User: The target is a dehydrogenase from Bacteroidota, possibly a single domain of it: MKKTFLIAALLLFANSITFAQDDLKAVRATLTDYMEGTSKGQIARIKRAFTPNAALYSVNPDGTEKRLPIATYIGYFKEGQARDRKGKIISVDIVNDAAHAKVEIISGNTRFTDYMLLLKLKDGWKIINKSYTRENIN

The starting binder is a nanobody: QLQLVESGGGLVQAGGSMRLSCAASGSVSNHFPGWHRQAPGKQRELVAAITYAGTYYDDSVKGRFTISRDNTKNTVYLQMNSLKVEDTAVYYCARVDPRPDFPDYWGQGTQVTVSS

The predicted pose of the binder on its target:
Amino acid sequence: MKKTFLIAALLLFANSITFAQDDLKAVRATLTDYMEGTSKGQIARIKRAFTPNAALYSVNPDGTEKRLPIATYIGYFKEGQARDRKGKIISVDIVNDAAHAKVEIISGNTRFTDYMLLLKLKDGWKIINKSYTRENIN
Amino acid sequence: QLQLVESGGGLVQAGGSMRLSCAASGSVSNHFPGWHRQAPGKQRELVAAITYAGTYYDDSVKGRFTISRDNTKNTVYLQMNSLKVEDTAVYYCARVDPRPDFPDYWGQGTQVTVSS
């Protein structure tokens, strides 16, 4: 009786850990598609990392909001054209089917800090929004 | 270095047409042209762009606005037809470097006012 309940409780707990690791792996894979896709000019990877209605947000020099639709952003990449960019995942936080992540991109003397919002959709984890900033690291 | 000068703005009646021009001084061969607008009390938004994938239009202007370029004149155009009062904004031309570590270039803006 106690052994059977303890075994069932351990199996339920183990399944929860497995789902959490699967989600973390999947979110990191989506972020890697973004980072490597943009670094190597791999258009299909960039497309699958985002939802079709996603946008990139930053602040214009006059302090106003800049919104860049993902379809336009993807259009700036030429298939196969590598860039001097290196990305690193700083943090990922997942609760159920929602996540946020922080990514650092170093390109030349510029550091980009990306804040990602993600959802677990039928076709996987997708970035629905990115806000970002840049700074000179000379 | 690169300077962008917009022209062609002004006052127009609803239903009318207007053509904006953006002349670039300097090399623009690696920059993507675009038009943005900022209505009173609103954020600046992308209206149209030329990219490797072709042309992009915001849904609010699709079928009414056409972006084009004349590479021999380093000039980008925005043809605006069937204008609506909600198209009233300051229009900015832009040139976007495809390398994200390089700055975007902006014009000073031109006012478009659509009267009812």

Where does it sit?

Expert: It covers a target helix and the neighboring strands and loops. Binder F32, T51, Y52 and V96 gather around target Y76, while binder R44 and D104 form salt bridges with target D62 and K66, respectively. The CDR3 backbone hydrogen-bonds to target R83 and R134. Numbering runs sequentially along each chain, with no antibody scheme. All structures and shifts in binding here are computed, and none has been checked by experiment.

User: What happens with the binder swaps Y52W and R99Y?

Expert: Y52, in CDR2, lies against target Y76, F77 and K78 and shares a backbone hydrogen bond with G75. R99, in CDR3, grazes target R83. The calculation strongly disfavors this mutant and finds no reliable pose. Tryptophan may fit poorly at 52, but either swap could be responsible.

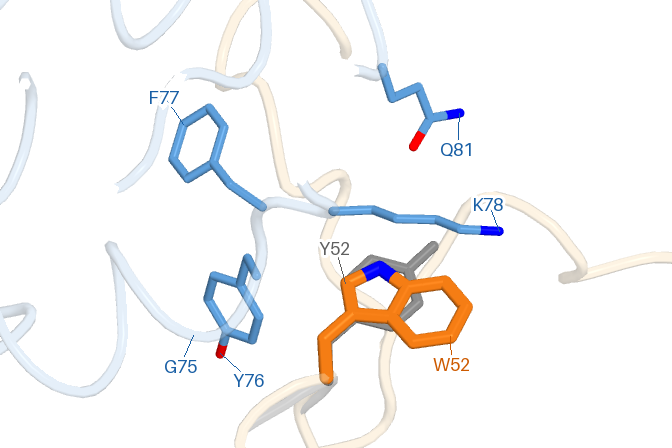
Y52W near target G75 to K78, with the old side chain gray, the new one orange and the target blue. Each close-up shows one of several predicted models, with close polar atoms joined by dashes; some don't hold up in repeat predictions, and the text doesn't count them.

User: What about F32L, F102Y and P103S?

Expert: F32, in CDR1, rests on target Y76, while F102 and P103, in CDR3, brush target R134. Together the swaps are predicted to be harmful. The binder cannot be placed with confidence, so there are no contacts to explain why.

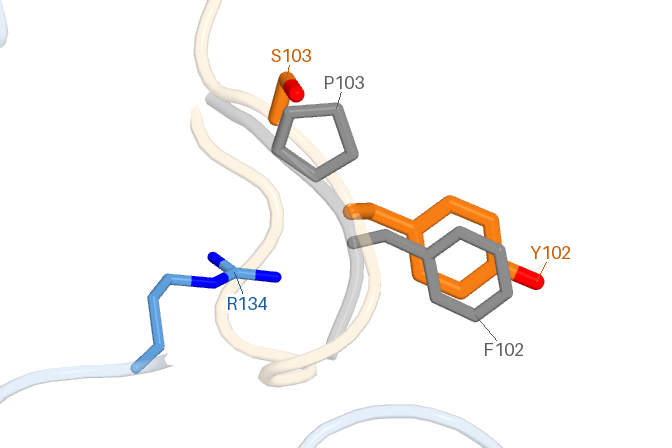
F102Y and P103S beside target R134.

User: And Y56N with D101L?

Expert: Y56, in CDR2, leans on target P69, and D101, in CDR3, skims target S107, T110, F112 and R134. The modelled interface improves, making this the best design so far. N56 only grazes target A71 and T72, but L101 settles against target Y76, F77 and R83. In the binder framework, Q43 meets target R67, and R44 gains backbone hydrogen bonds with target E65 and R67. Covering aromatic rings with leucine plausibly helps, though neither swap is seen alone.

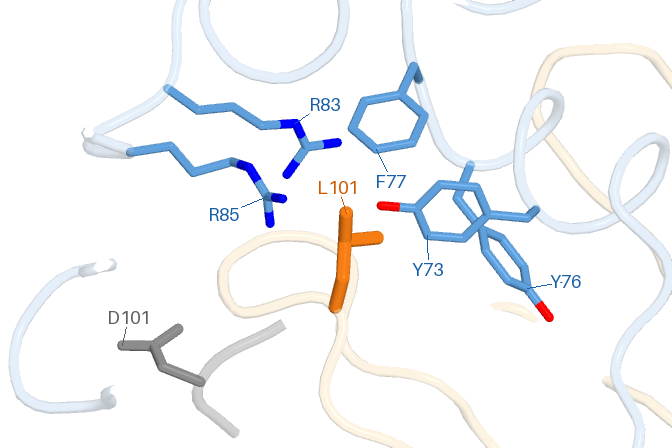
D101L near target Y76, F77 and R83, with the old binder laid onto the new pose.

User: Building on that, what do A49D, Y52K and P98H do?

Expert: A49, in CDR2, lightly touches target T72, Y52 lines target G75 to K78, and the backbone of P98, in CDR3, bonds to target R83. The modelled interface deteriorates sharply, leaving no dependable pose. Losing the ring or partly burying new charges could be the cause.

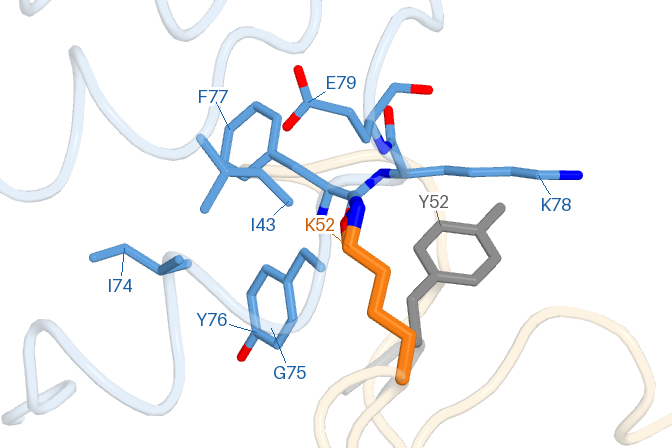
Y52K beside target G75, Y76, F77 and K78.

User: How do V96L and F102W fare?

Expert: In CDR3, V96 contacts target Y76, and F102 now rests on target R134. The pair is predicted to be very harmful, and no trustworthy pose emerges. Enlarging both side chains at once may crowd the loop.

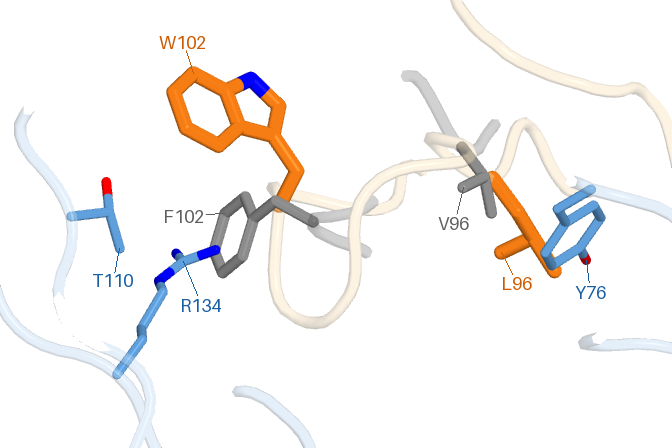
F102W and V96L with target Y76, T110 and R134.

User: What about F32V, Y52W and P98G?

Expert: F32 and Y52 both touch target Y76, and P98 bonds to target R83. This mutant is strongly disfavored by the calculation. The new residues keep those contacts, but binder T51 leaves target Y76 and binder R44 loses its backbone bonds. The altered shapes may change how the whole nanobody sits.

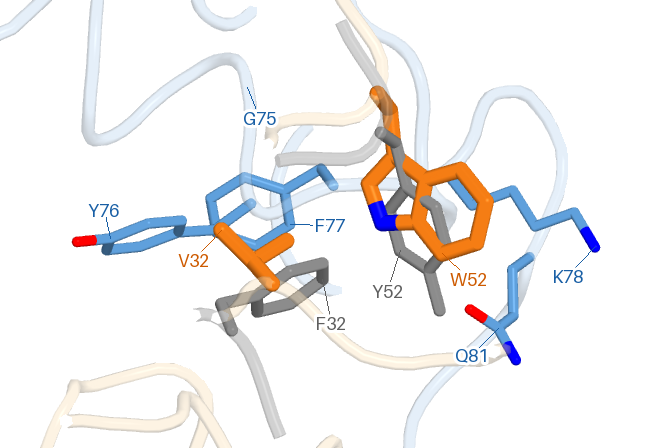
Y52W and F32V around target G75 to K78.

User: And A53S, V96Y and P103I?

Expert: A53, in CDR2, grazes target G75, V96 meets target Y76, and P103 has no lasting contact. The set is predicted to be harmless but brings no gain, so it is not kept. S53 and Y96 hold similar contacts, I103 brushes target R134, and binder R99 approaches the like-charged target R83. Position 96 apparently has room for a ring in this combination.

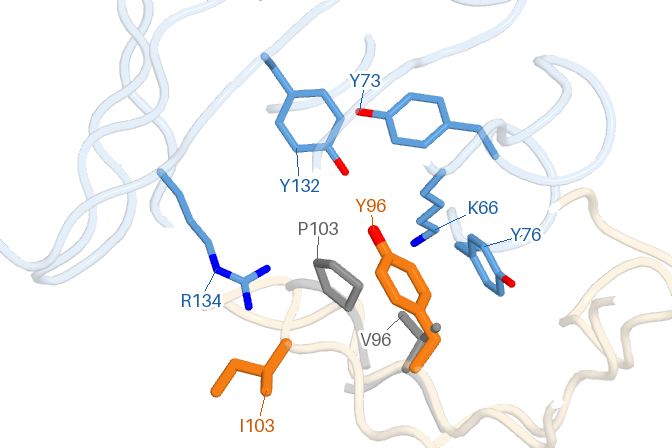
V96Y and P103I near target Y76 and R134.

User: What does P98W do alone?

Expert: P98 holds target R83 through its backbone. The modelled interface is about as good as before, and proline stays. W98 keeps that bond and adds packing against target Q81 and R83. A backbone bond can survive a new side chain, and the extra contact may be too exposed to matter.

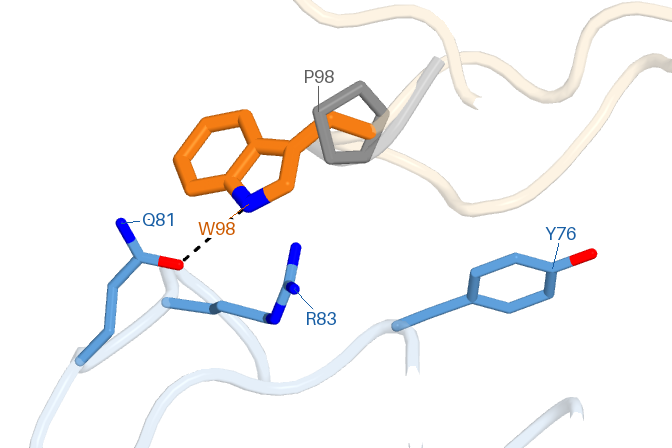
P98W beside target Y76, Q81 and R83.

User: And F102E?

Expert: F102 lies against target R134. The calculation is essentially indifferent, so the swap is not adopted. E102 forms a salt bridge with target K66, hydrogen-bonds to Y132 and contacts F112 and R134. However, binder Q43 and R44 lose their hold on target E65 and R67, which may cancel the gain.

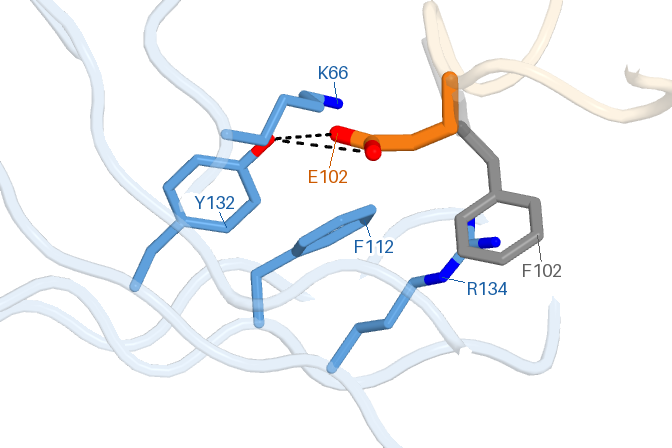
F102E among target K66, F112, Y132 and R134.

User: What about Y52F?

Expert: Y52 runs along target G75 to K78, and this swap removes only its hydroxyl. The modelled interface deteriorates. F52 keeps the same local contacts, while the framework contacts with target E65 and R67 disappear. The hydroxyl seems to matter, though the contacts do not show how.

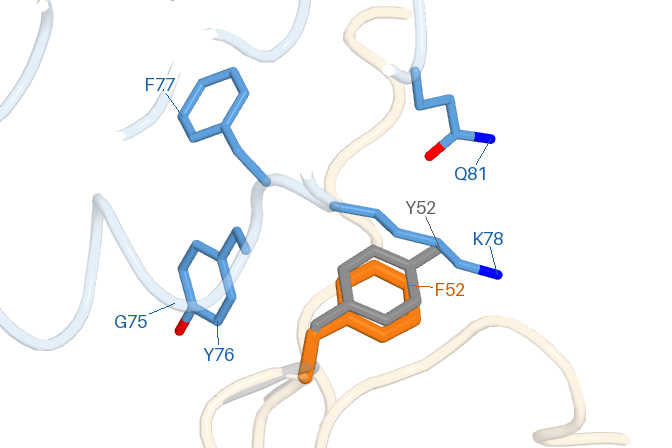
Y52F against target G75 to K78, with Q81 nearby.

User: How about F32L with D104S?

Expert: F32 sits on target Y76, and D104, in CDR3, pairs with the charge of target K66. The predicted effect is neutral, and neither is carried forward. L32 still meets Y76, and S104 hydrogen-bonds to K66. Binder P98 gains contact with target Y76, while the framework releases target E65 and R67. Each replacement seems able to do much of the old job.

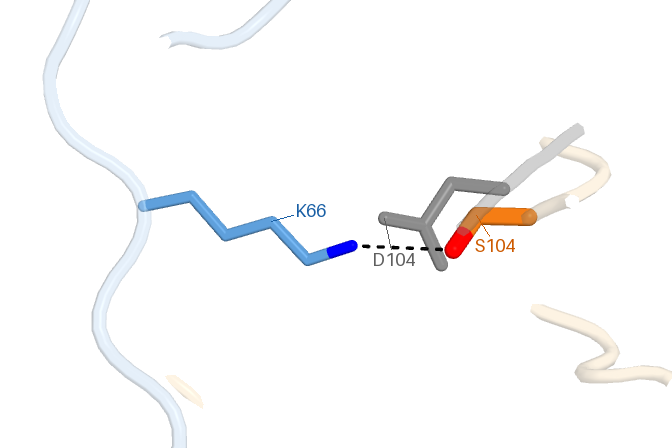
D104S beside target K66.

User: And V96I with D104E?

Expert: V96 touches target Y76, and D104 bridges to target K66. These swaps are predicted to be harmless, leaving the best design so far unchanged. Both interactions persist, probably because the chemistry is conserved, although binder W106 loses contact with target P61.

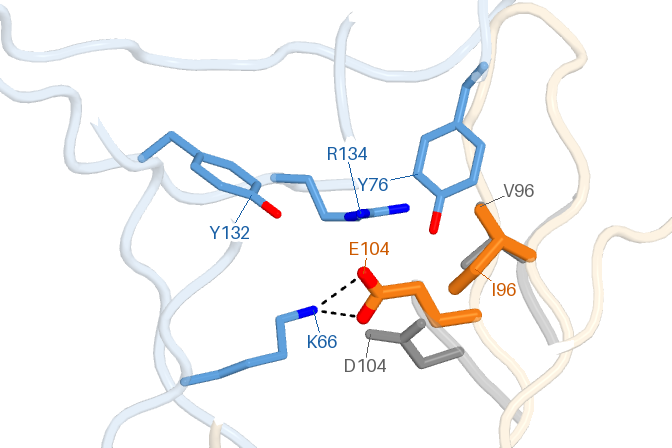
D104E and V96I with target K66 and Y76.

User: What does Y52T do?

Expert: Y52 lays its ring along target Y76, F77 and K78. The calculation disfavors this swap by a wide margin and gives no convincing pose. As the only change, it suggests that a small hydroxyl-bearing side chain cannot replace the broad aromatic surface.

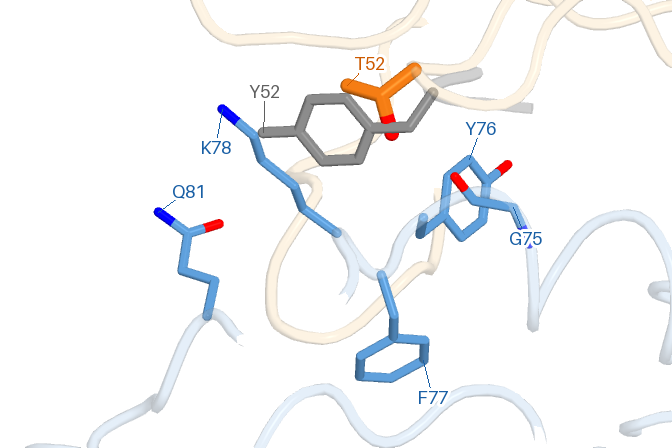
Y52T near target G75 to K78, with the mutant laid onto the earlier design's pose.

User: What about P103L?

Expert: P103 makes no persistent contact with the target. The swap is predicted to be helpful and joins the best design so far. L103 itself only brushes target R134, but binder L101 now rests on target T110 and F112 and bonds to R134 through its backbone. The framework contacts with target E65 and R67 are lost, so they appear dispensable. Replacing proline may let CDR3 settle differently, although the earlier mutants with serine or isoleucine here, alongside other swaps, show no gain.

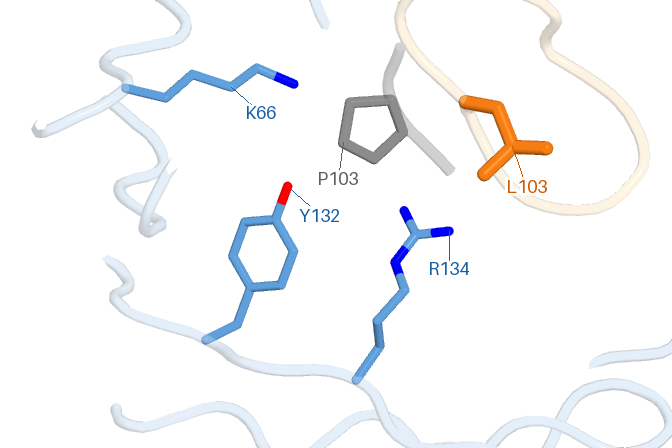
P103L near target K66, Y132 and R134.

User: From there, what about F32M and N56P?

Expert: F32 contacts target Y76, and N56 skims target A71 and T72. The pair is disfavored by the calculation. M32 still meets Y76 and P56 grazes T72, but binder L46 comes off target P69. Proline may distort CDR2, though its effect cannot be separated from methionine's.

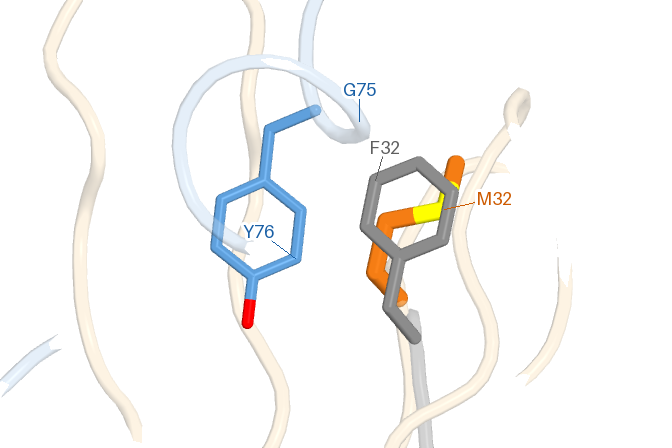
F32M beside target G75 and Y76.

User: And Y52K, P98E and P100L?

Expert: Y52 covers target G75 to K78, P98 bonds to target R83, and P100, in CDR3, just reaches target S107. The modelled interface deteriorates greatly, and the pose shifts. K52 touches target K78 and bonds to Q81, E98 keeps the backbone bond, and L100 meets target F112. Binder L101 abandons target T110, F112 and R134 for Y76 and F77. Loss of the tyrosine is a likely contributor, given the single swaps at 52.

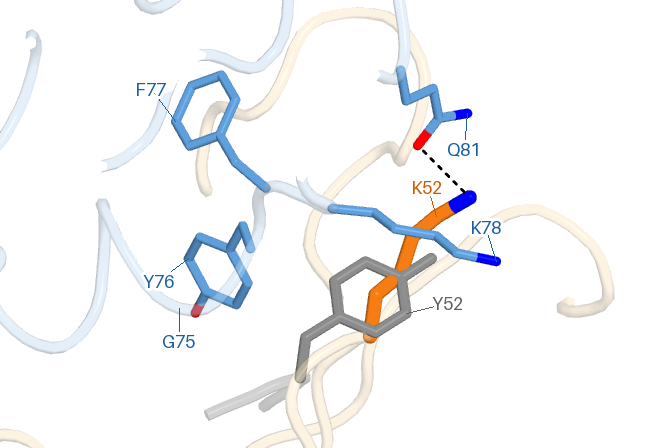
Y52K with target G75 to K78 and Q81.

User: What do P100T, L101D and D104E do?

Expert: P100 grazes target S107, L101 contacts target T110, F112 and R134, and D104 pairs with target K66. The calculation favors this mutant, which becomes the best design so far. D101 forms a salt bridge with target R85, hydrogen-bonds to S107 and touches F112. The backbones of T100 and D101 bond to target R134, and E104 adds packing to its bridge with K66. Binder Q38 and Q43 gain hydrogen bonds to target T64 and E65.

Position 101 is thus back to aspartate, which makes only glancing contacts in the starting design. The changed loop probably now presents it to the positive charge of R85, though no single swap can take the credit.

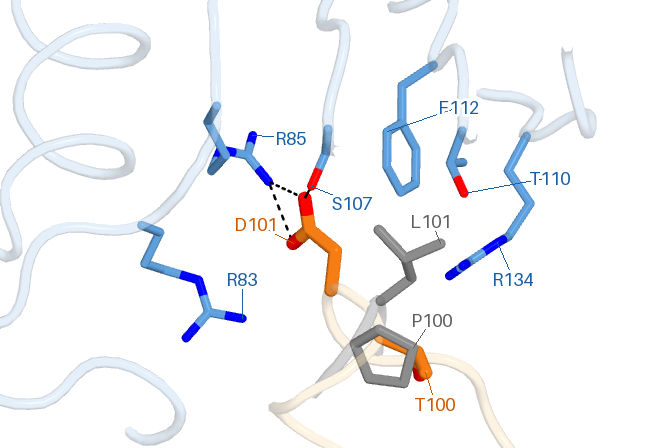
L101D and P100T among target R85, S107, F112 and R134.

User: How about Y52V with V96L?

Expert: Y52 spans target G75 to K78, and V96 adjoins target Y76. The predicted harm is large. V52 keeps the bond to G75 and the contact with K78 but loses Y76 and F77, while L96 still reaches Y76. New bonds from binder T51 and A53 to target G75 apparently cannot replace the ring. V96L may contribute too, as both mutants carrying it fare badly.

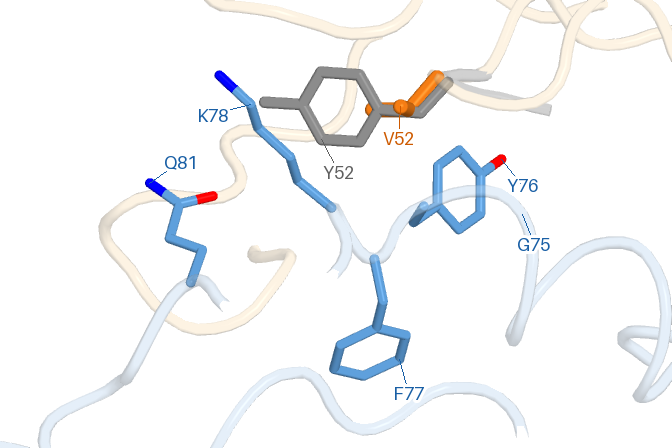
Y52V beside target G75, Y76, F77 and K78.

User: Which design is best overall?

Expert: The one carrying Y56N, P100T, P103L and D104E, which has a confidently modelled interface and is predicted to be far better than the start: QLQLVESGGGLVQAGGSMRLSCAASGSVSNHFPGWHRQAPGKQRELVAAITYAGTNYDDSVKGRFTISRDNTKNTVYLQMNSLKVEDTAVYYCARVDPRTDFLEYWGQGTQVTVSS

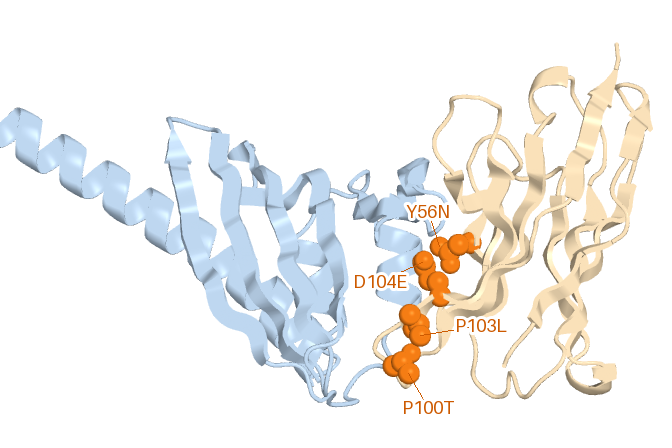
The whole final complex, with the target pale blue, the binder pale orange and side chains that differ from the start as orange spheres.

User: What does this target want from a binder?

Expert: The predictions favor a largely nonpolar cluster around target Y76, made of binder F32, T51, Y52, V96 and, in the final pose, F102. Tyrosine at 52 is the clearest preference, since every mutant replacing it is disfavored, even with phenylalanine.

Around that cluster, they favor acidic side chains facing the target's basic ones, with binder D101 at target R85 and binder E104 at target K66. The choice at 101 seems to depend on the surrounding loop, which does best with T100 and L103 and with its backbone bonded to target R83 and R134. The framework contributes too: polar Q38, Q43 and R44 line target N60 to R67, and nonpolar L46 covers target P69 and T72.

The predictions argue against replacing Y52, or pairing V96L with F102W or F32M with N56P. They also caution against judging a swap by its added contacts, since P98W and F102E each add some with no predicted gain.